Sequence variants of a minibinder against a bacterial putative pterin-4-alpha-carbinolamine dehydratase

The binder covered an exposed β-strand edge, the loops at either end of it and the face of a neighboring helix on its target, a putative pterin-4-alpha-carbinolamine dehydratase from bacteria. All structures were computed models of the complex, and all binding outcomes were predicted from them rather than measured.

Target sequence: MIELSSKQCTESPGDGSALGQDETEELLSSLEPRWQLGEERKSISFTFTFDNYYQTMAFVNVVAQIAHQQNHHPELLISYRQCNIRYSTHSVGGLSVNDFICAAKINIAQKL

Starting binder, 79 residues: MPDEIRVSKKLPHGGGFIILFKPEDFVWMAEDHGIPYTDEIVDRVIAESRKFVENTEFEDNPEESYEILKEFVLKKLRQ

In silico complex, binder last:
Amino acid sequence: MIELSSKQCTESPGDGSALGQDETEELLSSLEPRWQLGEERKSISFTFTFDNYYQTMAFVNVVAQIAHQQNHHPELLISYRQCNIRYSTHSVGGLSVNDFICAAKINIAQKL
Amino acid sequence: MPDEIRVSKKLPHGGGFIILFKPEDFVWMAEDHGIPYTDEIVDRVIAESRKFVENTEFEDNPEESYEILKEFVLKKLRQ
């Protein structure tokens, strides 16, 4: 977990192919257990719940900064007290190691 | 989803955001601001908010877009 969060996203993850089932399950097992695998192994997601609007927006801004720094951007679903964050890698049509790197960074940032 | 309000934006660099207000979000907003409500008031404000979203160009910035929608909702809850 900590070592994954210390890695940096790359512009051409892997060989341009989406991660296979075994690689995906291995990386997912190294994340906080509440990260969920999406349909057809094409995405990972996590729902963060907050006490109020201000905490929700502060989190959204943290995610935006990580996405900018890593040049790898999630889809956000933002409600009054929740944010669902979903990572996928369009260039490979599924998941790449970058999705897991960013997920790990977000969990570290939120716990700090 | 006739009982929810959705604002979607895709960003130029990939990714994007959706702002999604469900009936319980409207209730939480009213309670947080000390505004009395009934189910009928919430249903009315959801309907008004849907029309507002249909006629509004939201910002690419999620915080600005959320604030625009939130302020509209609060205004209508107070009526």

In the starting complex, G16, I18 and L20 of the binder's second strand formed backbone hydrogen bonds with target P74, L76 and I78. From the binder's first helix, D25, W28, M29 and D32 gathered around target loop residue Y80, and D32 formed a salt bridge with target R81. The binder's third helix placed P62, E63, Y66, E67 and K70 along target helix residues Y53, M57, V60 and N61.

Each design was built on and compared with the best one so far, termed the reference, which was initially the starting binder. All replacements were in the binder.

1. Benchmarked against the reference, L20T/W28I/P62L ranked lower for predicted binding. T20 kept the strand pairing, and I28 still lay against target Y80 and R81. L62 reached beyond target V60 to M57, L76 and I78, while binder Y66 lost its packing against target Y80. The wider nonpolar contact at position 62 thus brought no net benefit in this combination.

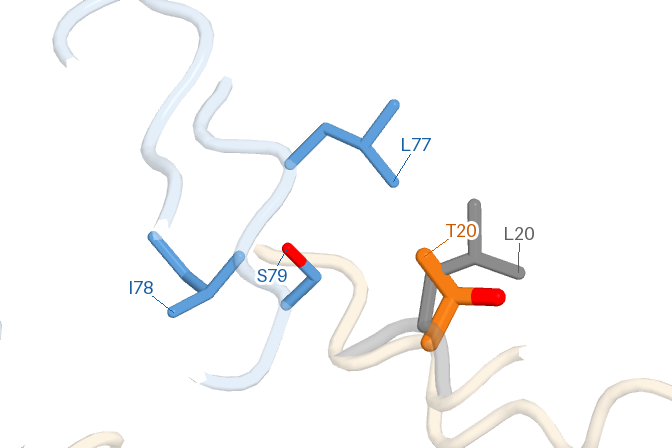
L20T beside target L77, I78 and S79, with the old side chain in gray, the new one in orange and target residues in blue. The close-ups each come from a single predicted structure, whose polar contacts are dashed; a bond that most other predictions lack is treated as absent in the text.

2. For I18L/L20F/E67K, the prediction was weakened binding relative to the reference. L18 preserved the contacts of isoleucine, but F20 no longer rested against target L77. In the third helix, E67 had formed a hydrogen bond with target Y53, which K67 only grazed. Lysine cannot accept a hydrogen bond from a tyrosine hydroxyl, so this replacement may have contributed.

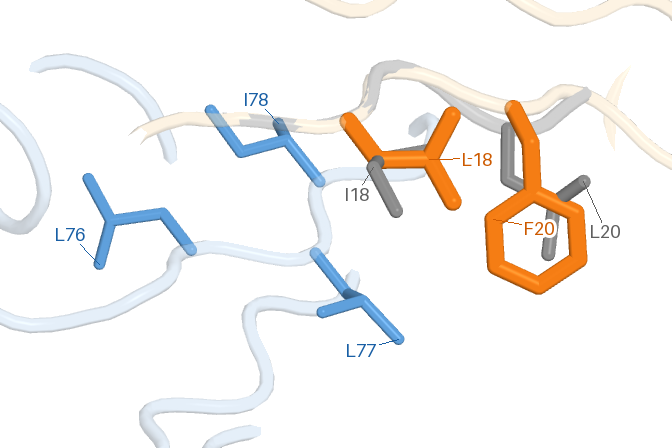
I18L and L20F with target L76, L77 and I78.

3. G16K/E63V was predicted to be a far better binder than the reference. K16 retained the backbone bonds to target P74 and L76 and lay alongside E75, in place of glycine's backbone bond to that residue. V63 gave up the glutamate's hydrogen bond to target N61 but contacted V60 as well as M57. A small hydrophobic side chain plausibly suited this nonpolar patch better than a carboxylate, although neither replacement was tested alone. This design became the reference.

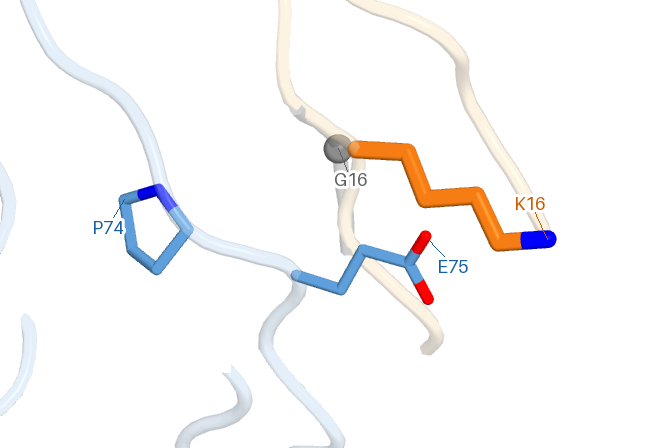
G16K with target P74 and E75.

4. Predicted binding with G15W/L20W worsened sharply. G15 had only brushed target H73 and P74, whereas W15 pressed against both and against target V63, A64, A67 and L76. W20 made the same contacts as leucine. However, binder K16 lost its backbone bond to target P74, and binder D32 its salt bridge to target R81, suggesting that the bulky rings were accommodated at the expense of polar interactions.

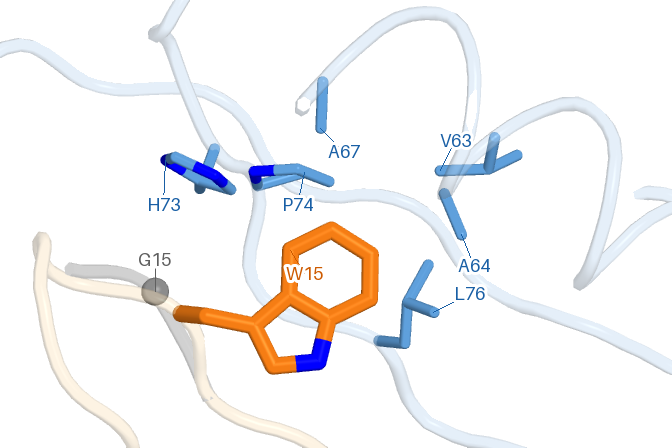
G15W with target V63, A64, A67, H73, P74 and L76.

5. Compared with the reference, G15H/F17W/W28Q ranked far lower for predicted binding. H15 gained a hydrogen bond to target H73, W17 remained peripheral, and Q28 stayed against target Y80 and R81. Binder P62 lost contact with target V60, and the bond between binder K16 and target P74 disappeared again. Its loss in both designs that replaced G15 suggested that glycine helped this end of the strand to pair.

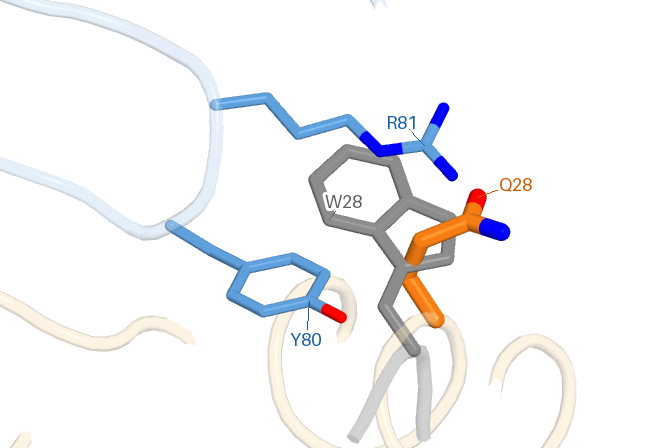
W28Q with target Y80 and R81.

6. The computed result for I18V/M29F/H33S was weaker binding than the reference. V18 maintained the strand contacts, S33 lost histidine's marginal contact with target Y80, and F29 met Y80 as methionine had. Binder Y66 and K70, however, both ceased to pack against that tyrosine. A rigid ring at position 29 may have fitted this crowded site less well than flexible methionine.

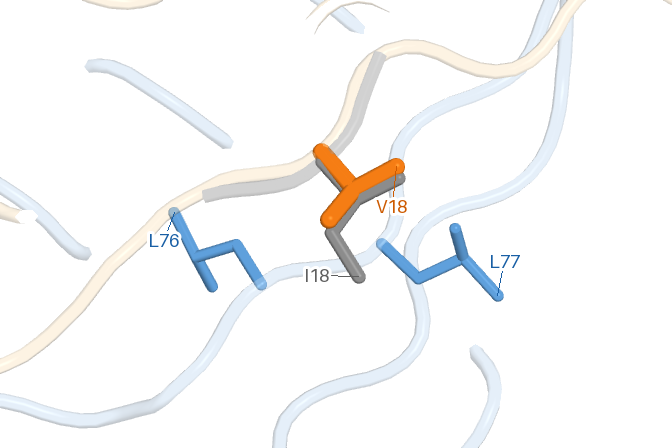
I18V with target L76 and L77.

7. L20F/K70H was expected to be a far poorer binder than the reference. F20 extended its packing from target L77 to I78 and S79, and H70 touched target Y53 and Y80 as lysine had. Binder Y66 lost contact with target S79. Histidine is shorter than lysine and mostly uncharged, but the contacts did not explain so large a decline.

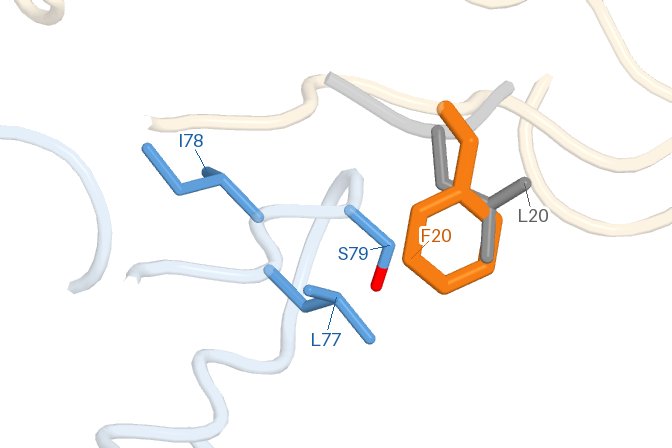
L20F with target L77, I78 and S79.

8. Modeled binding with L20V/E67S worsened. V20 retained both the contact with target L77 and the backbone bond to I78. S67 scarcely reached target Y53, with which glutamate had made both packing contact and a hydrogen bond. Serine was probably too short to serve this tyrosine, and the result agreed with design 2, where the same bond was lost.

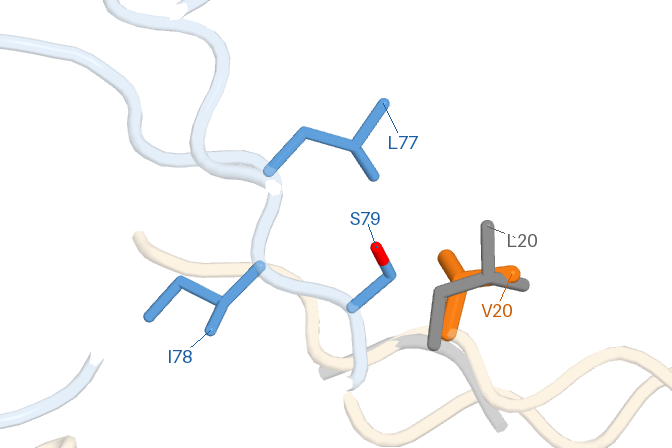
L20V with target L77, I78 and S79.

9. Set against the reference, I18T/Y66F ranked higher for predicted binding. T18, β-branched like isoleucine and well suited to a strand, kept the backbone bonds to target L76 and I78 and the contact with L77. F66 occupied the same site among target Y53, M57, I78, S79 and Y80, without tyrosine's hydrogen bond to the Y80 backbone. Binder D25 gained a bond to that backbone, which may have made the hydroxyl dispensable. Both replacements were carried forward in the new reference.

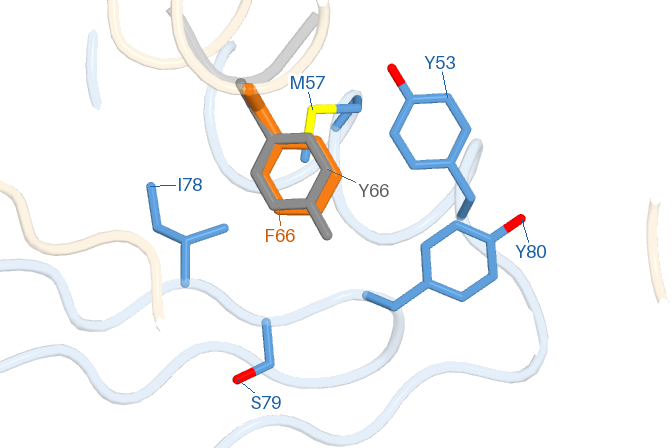
Y66F with target Y53, M57, I78, S79 and Y80.

10. For M29V/D32I/E67I, the prediction was greatly weakened binding. V29 still contacted target Y80, but I32 only skimmed it and lacked aspartate's hydrogen bond to Y80 and salt bridge to R81. I67 lost the bond to target Y53, and binder D25 lost its bond to the Y80 backbone. Removing two carboxylates from their polar partners was a likely cause, since isoleucine could reproduce none of their bonds.

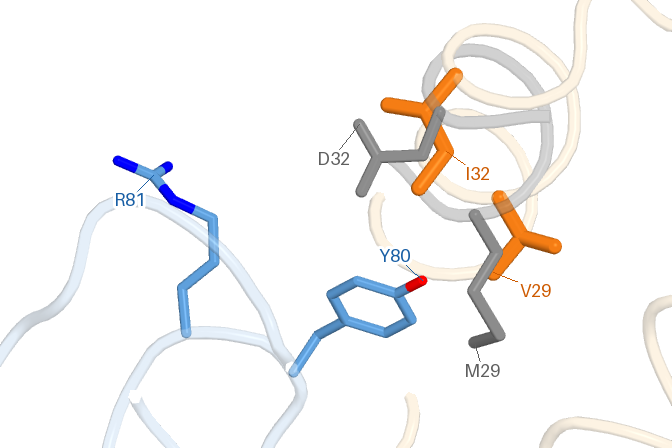
D32I and M29V with target Y80 and R81.

11. I19T/D25A/F66N was predicted to be a poorer binder than the reference. Position 19 remained at the margin of target I78. A25 touched target Y80 but could not bond to its backbone, and N66 reached only target Y53 and M57, giving up I78, S79 and Y80. The small polar asparagine apparently could not span the target's helix, strand and loop as an aromatic ring did.

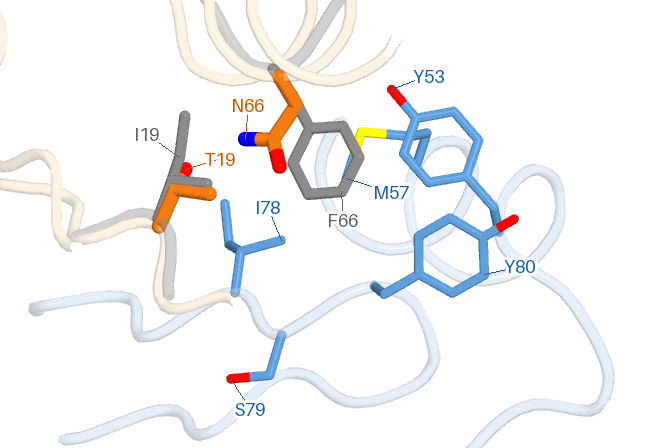
F66N and I19T with target Y53, M57, I78, S79 and Y80.

12. Computed binding with W28Y/D32E/F66Y worsened. Y28 preserved tryptophan's contacts with target Y80 and R81. E32 kept the hydrogen bond to Y80 but lost both the packing against it and the R81 salt bridge, suggesting that side-chain length mattered as well as charge. Y66 regained its bond to the Y80 backbone while binder D25 lost its own, reversing the exchange seen in design 9.

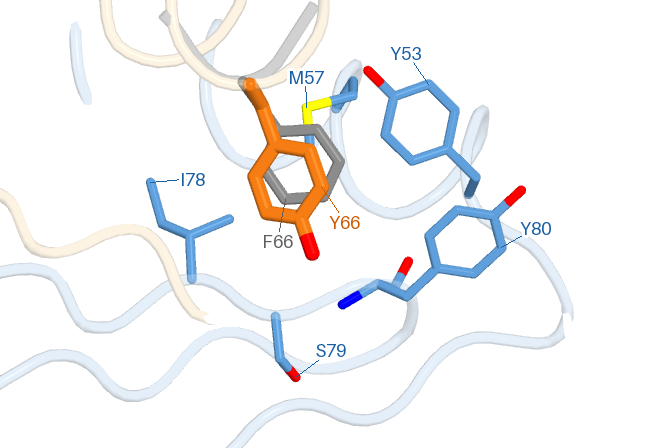
F66Y with target Y53, M57, I78, S79 and Y80.

13. Benchmarked against the reference, H13E/W28L/K70R ranked about equally for predicted binding. In a binder loop, E13 formed hydrogen bonds to target H68 and H73, where histidine had made only a glancing contact with H73. L28 still met target Y80 and R81, while R70 kept target Y53 but lost Y80. These changes were either minor or offset one another, and the reference was retained.

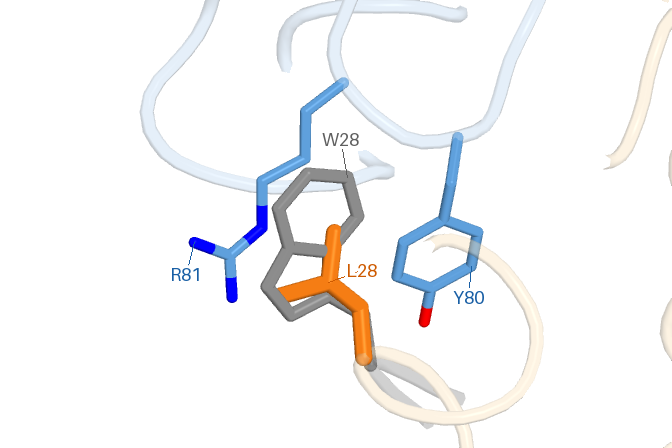
W28L with target Y80 and R81.

14. The prediction for F17M/I19L was essentially unchanged binding. Both strand positions had little contact before or after replacement, 17 lying near target L76 and 19 near target I78. Side chains alternate sides along a strand, so these probably faced the binder's own core more than the target and tolerated other hydrophobic residues. Neither replacement was kept.

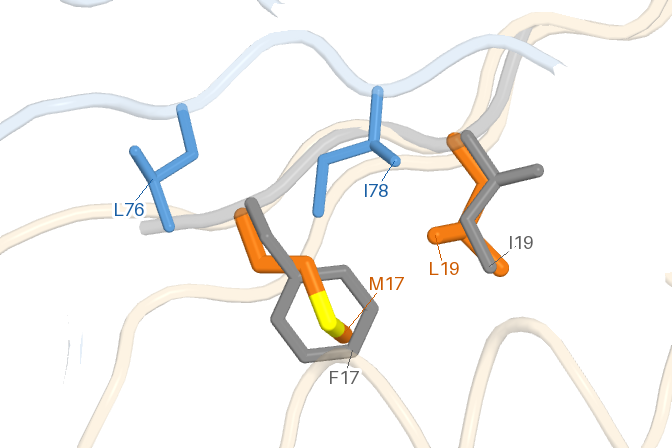
F17M and I19L with target L76 and I78.

15. L20E/W28Y was expected to bind about on par with the reference. E20 lost a backbone bond to target S79 but kept the one to I78 and the contact with L77. Y28 stayed against target Y80 and R81, although binder K70 lost contact with Y80. Tolerance of glutamate suggested that position 20 did not strictly require a hydrophobic side chain. The reference remained in place.

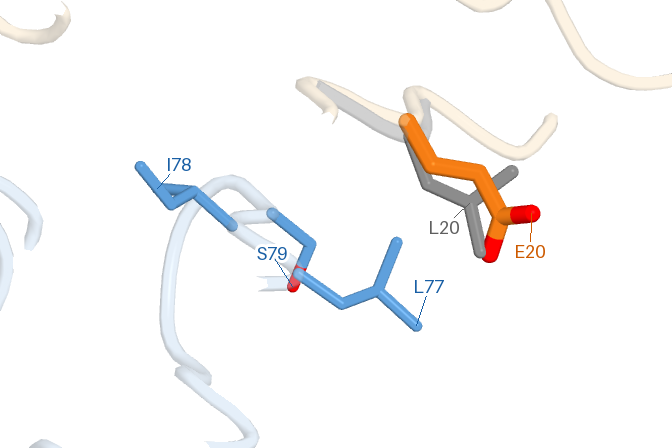
L20E with target L77, I78 and S79.

16. Predicted binding with M29F/K70R worsened. F29 took methionine's place against target Y80, and R70 again contacted target Y53 but not Y80. Because K70R had been tolerated in design 13, whereas M29F had also accompanied a decline in design 6, phenylalanine was the likelier cause, though no design isolated it.

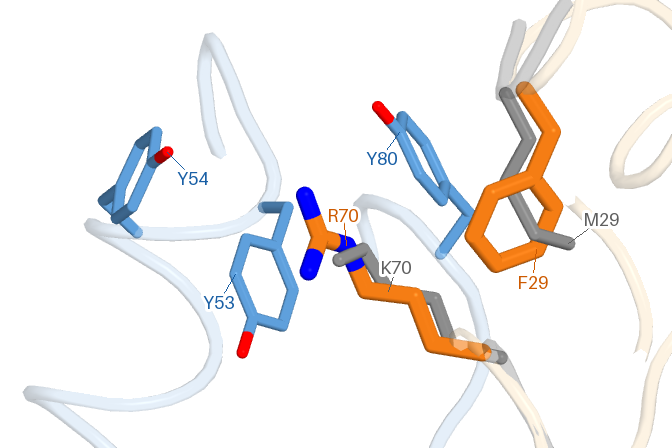
K70R and M29F with target Y53, Y54 and Y80.

17. Compared with the reference, M1S/K16G/F21L ranked higher for predicted binding. Position 1 had no stable target contact in either form, and L21 lost phenylalanine's faint contact with target Y80. The restored G16 kept the backbone bonds to target P74 and L76 without lysine's packing against E75, and binder H13 settled against target H73. These small shifts did not clearly explain the gain, but the dispensability of K16 pointed to E63V as the more useful replacement in design 3. This design became the reference.

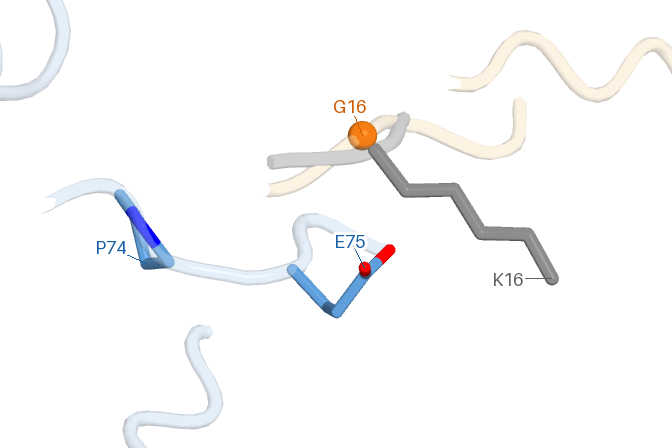
K16G with target P74 and E75.

Design 17 was the best overall. It differed from the starting binder by M1S/I18T/F21L/E63V/Y66F and ranked far above it for predicted binding, with a confidently modeled interface.

Final binder sequence: SPDEIRVSKKLPHGGGFTILLKPEDFVWMAEDHGIPYTDEIVDRVIAESRKFVENTEFEDNPVESFEILKEFVLKKLRQ

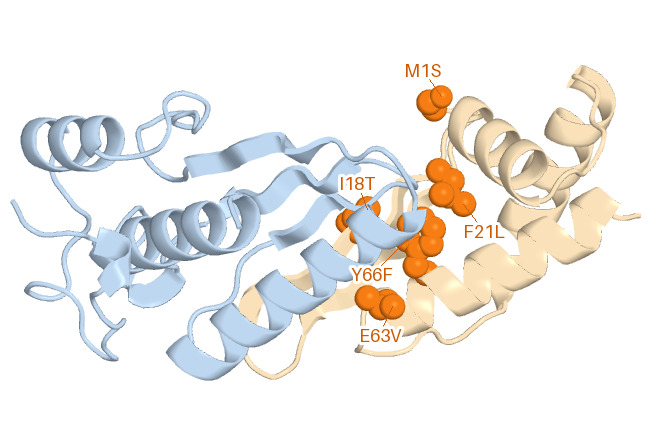
The whole final complex, with the target in pale blue, the binder in pale orange and side chains that differ from the start as orange spheres.

Because replacements were always combined, the preferences at individual positions were inferences. Along the target's strand edge, the predictions favored intact backbone pairing through binder positions 16, 18 and 20, held in the best design by glycine, threonine and leucine, with another glycine at 15. Around target Y80 and R81, they favored short acidic side chains at binder positions 25 and 32 and flexible methionine at 29, while 28 accepted tryptophan, leucine or tyrosine. Along the target helix, they favored a small hydrophobic residue at binder position 63 against M57 and V60, phenylalanine at 66 to bridge helix, strand and loop, glutamate at 67 to bond with Y53, and lysine, or possibly arginine, at 70.

The predictions disfavored designs with bulky residues at binder position 15, aromatic rings at 20 or 29, a small polar residue at 66, or any tested replacement of D32 or E67. Added contact alone was a poor guide: the favored binder combined nonpolar packing on the target helix with preserved strand pairing and polar bonds to target Y53, Y80 and R81.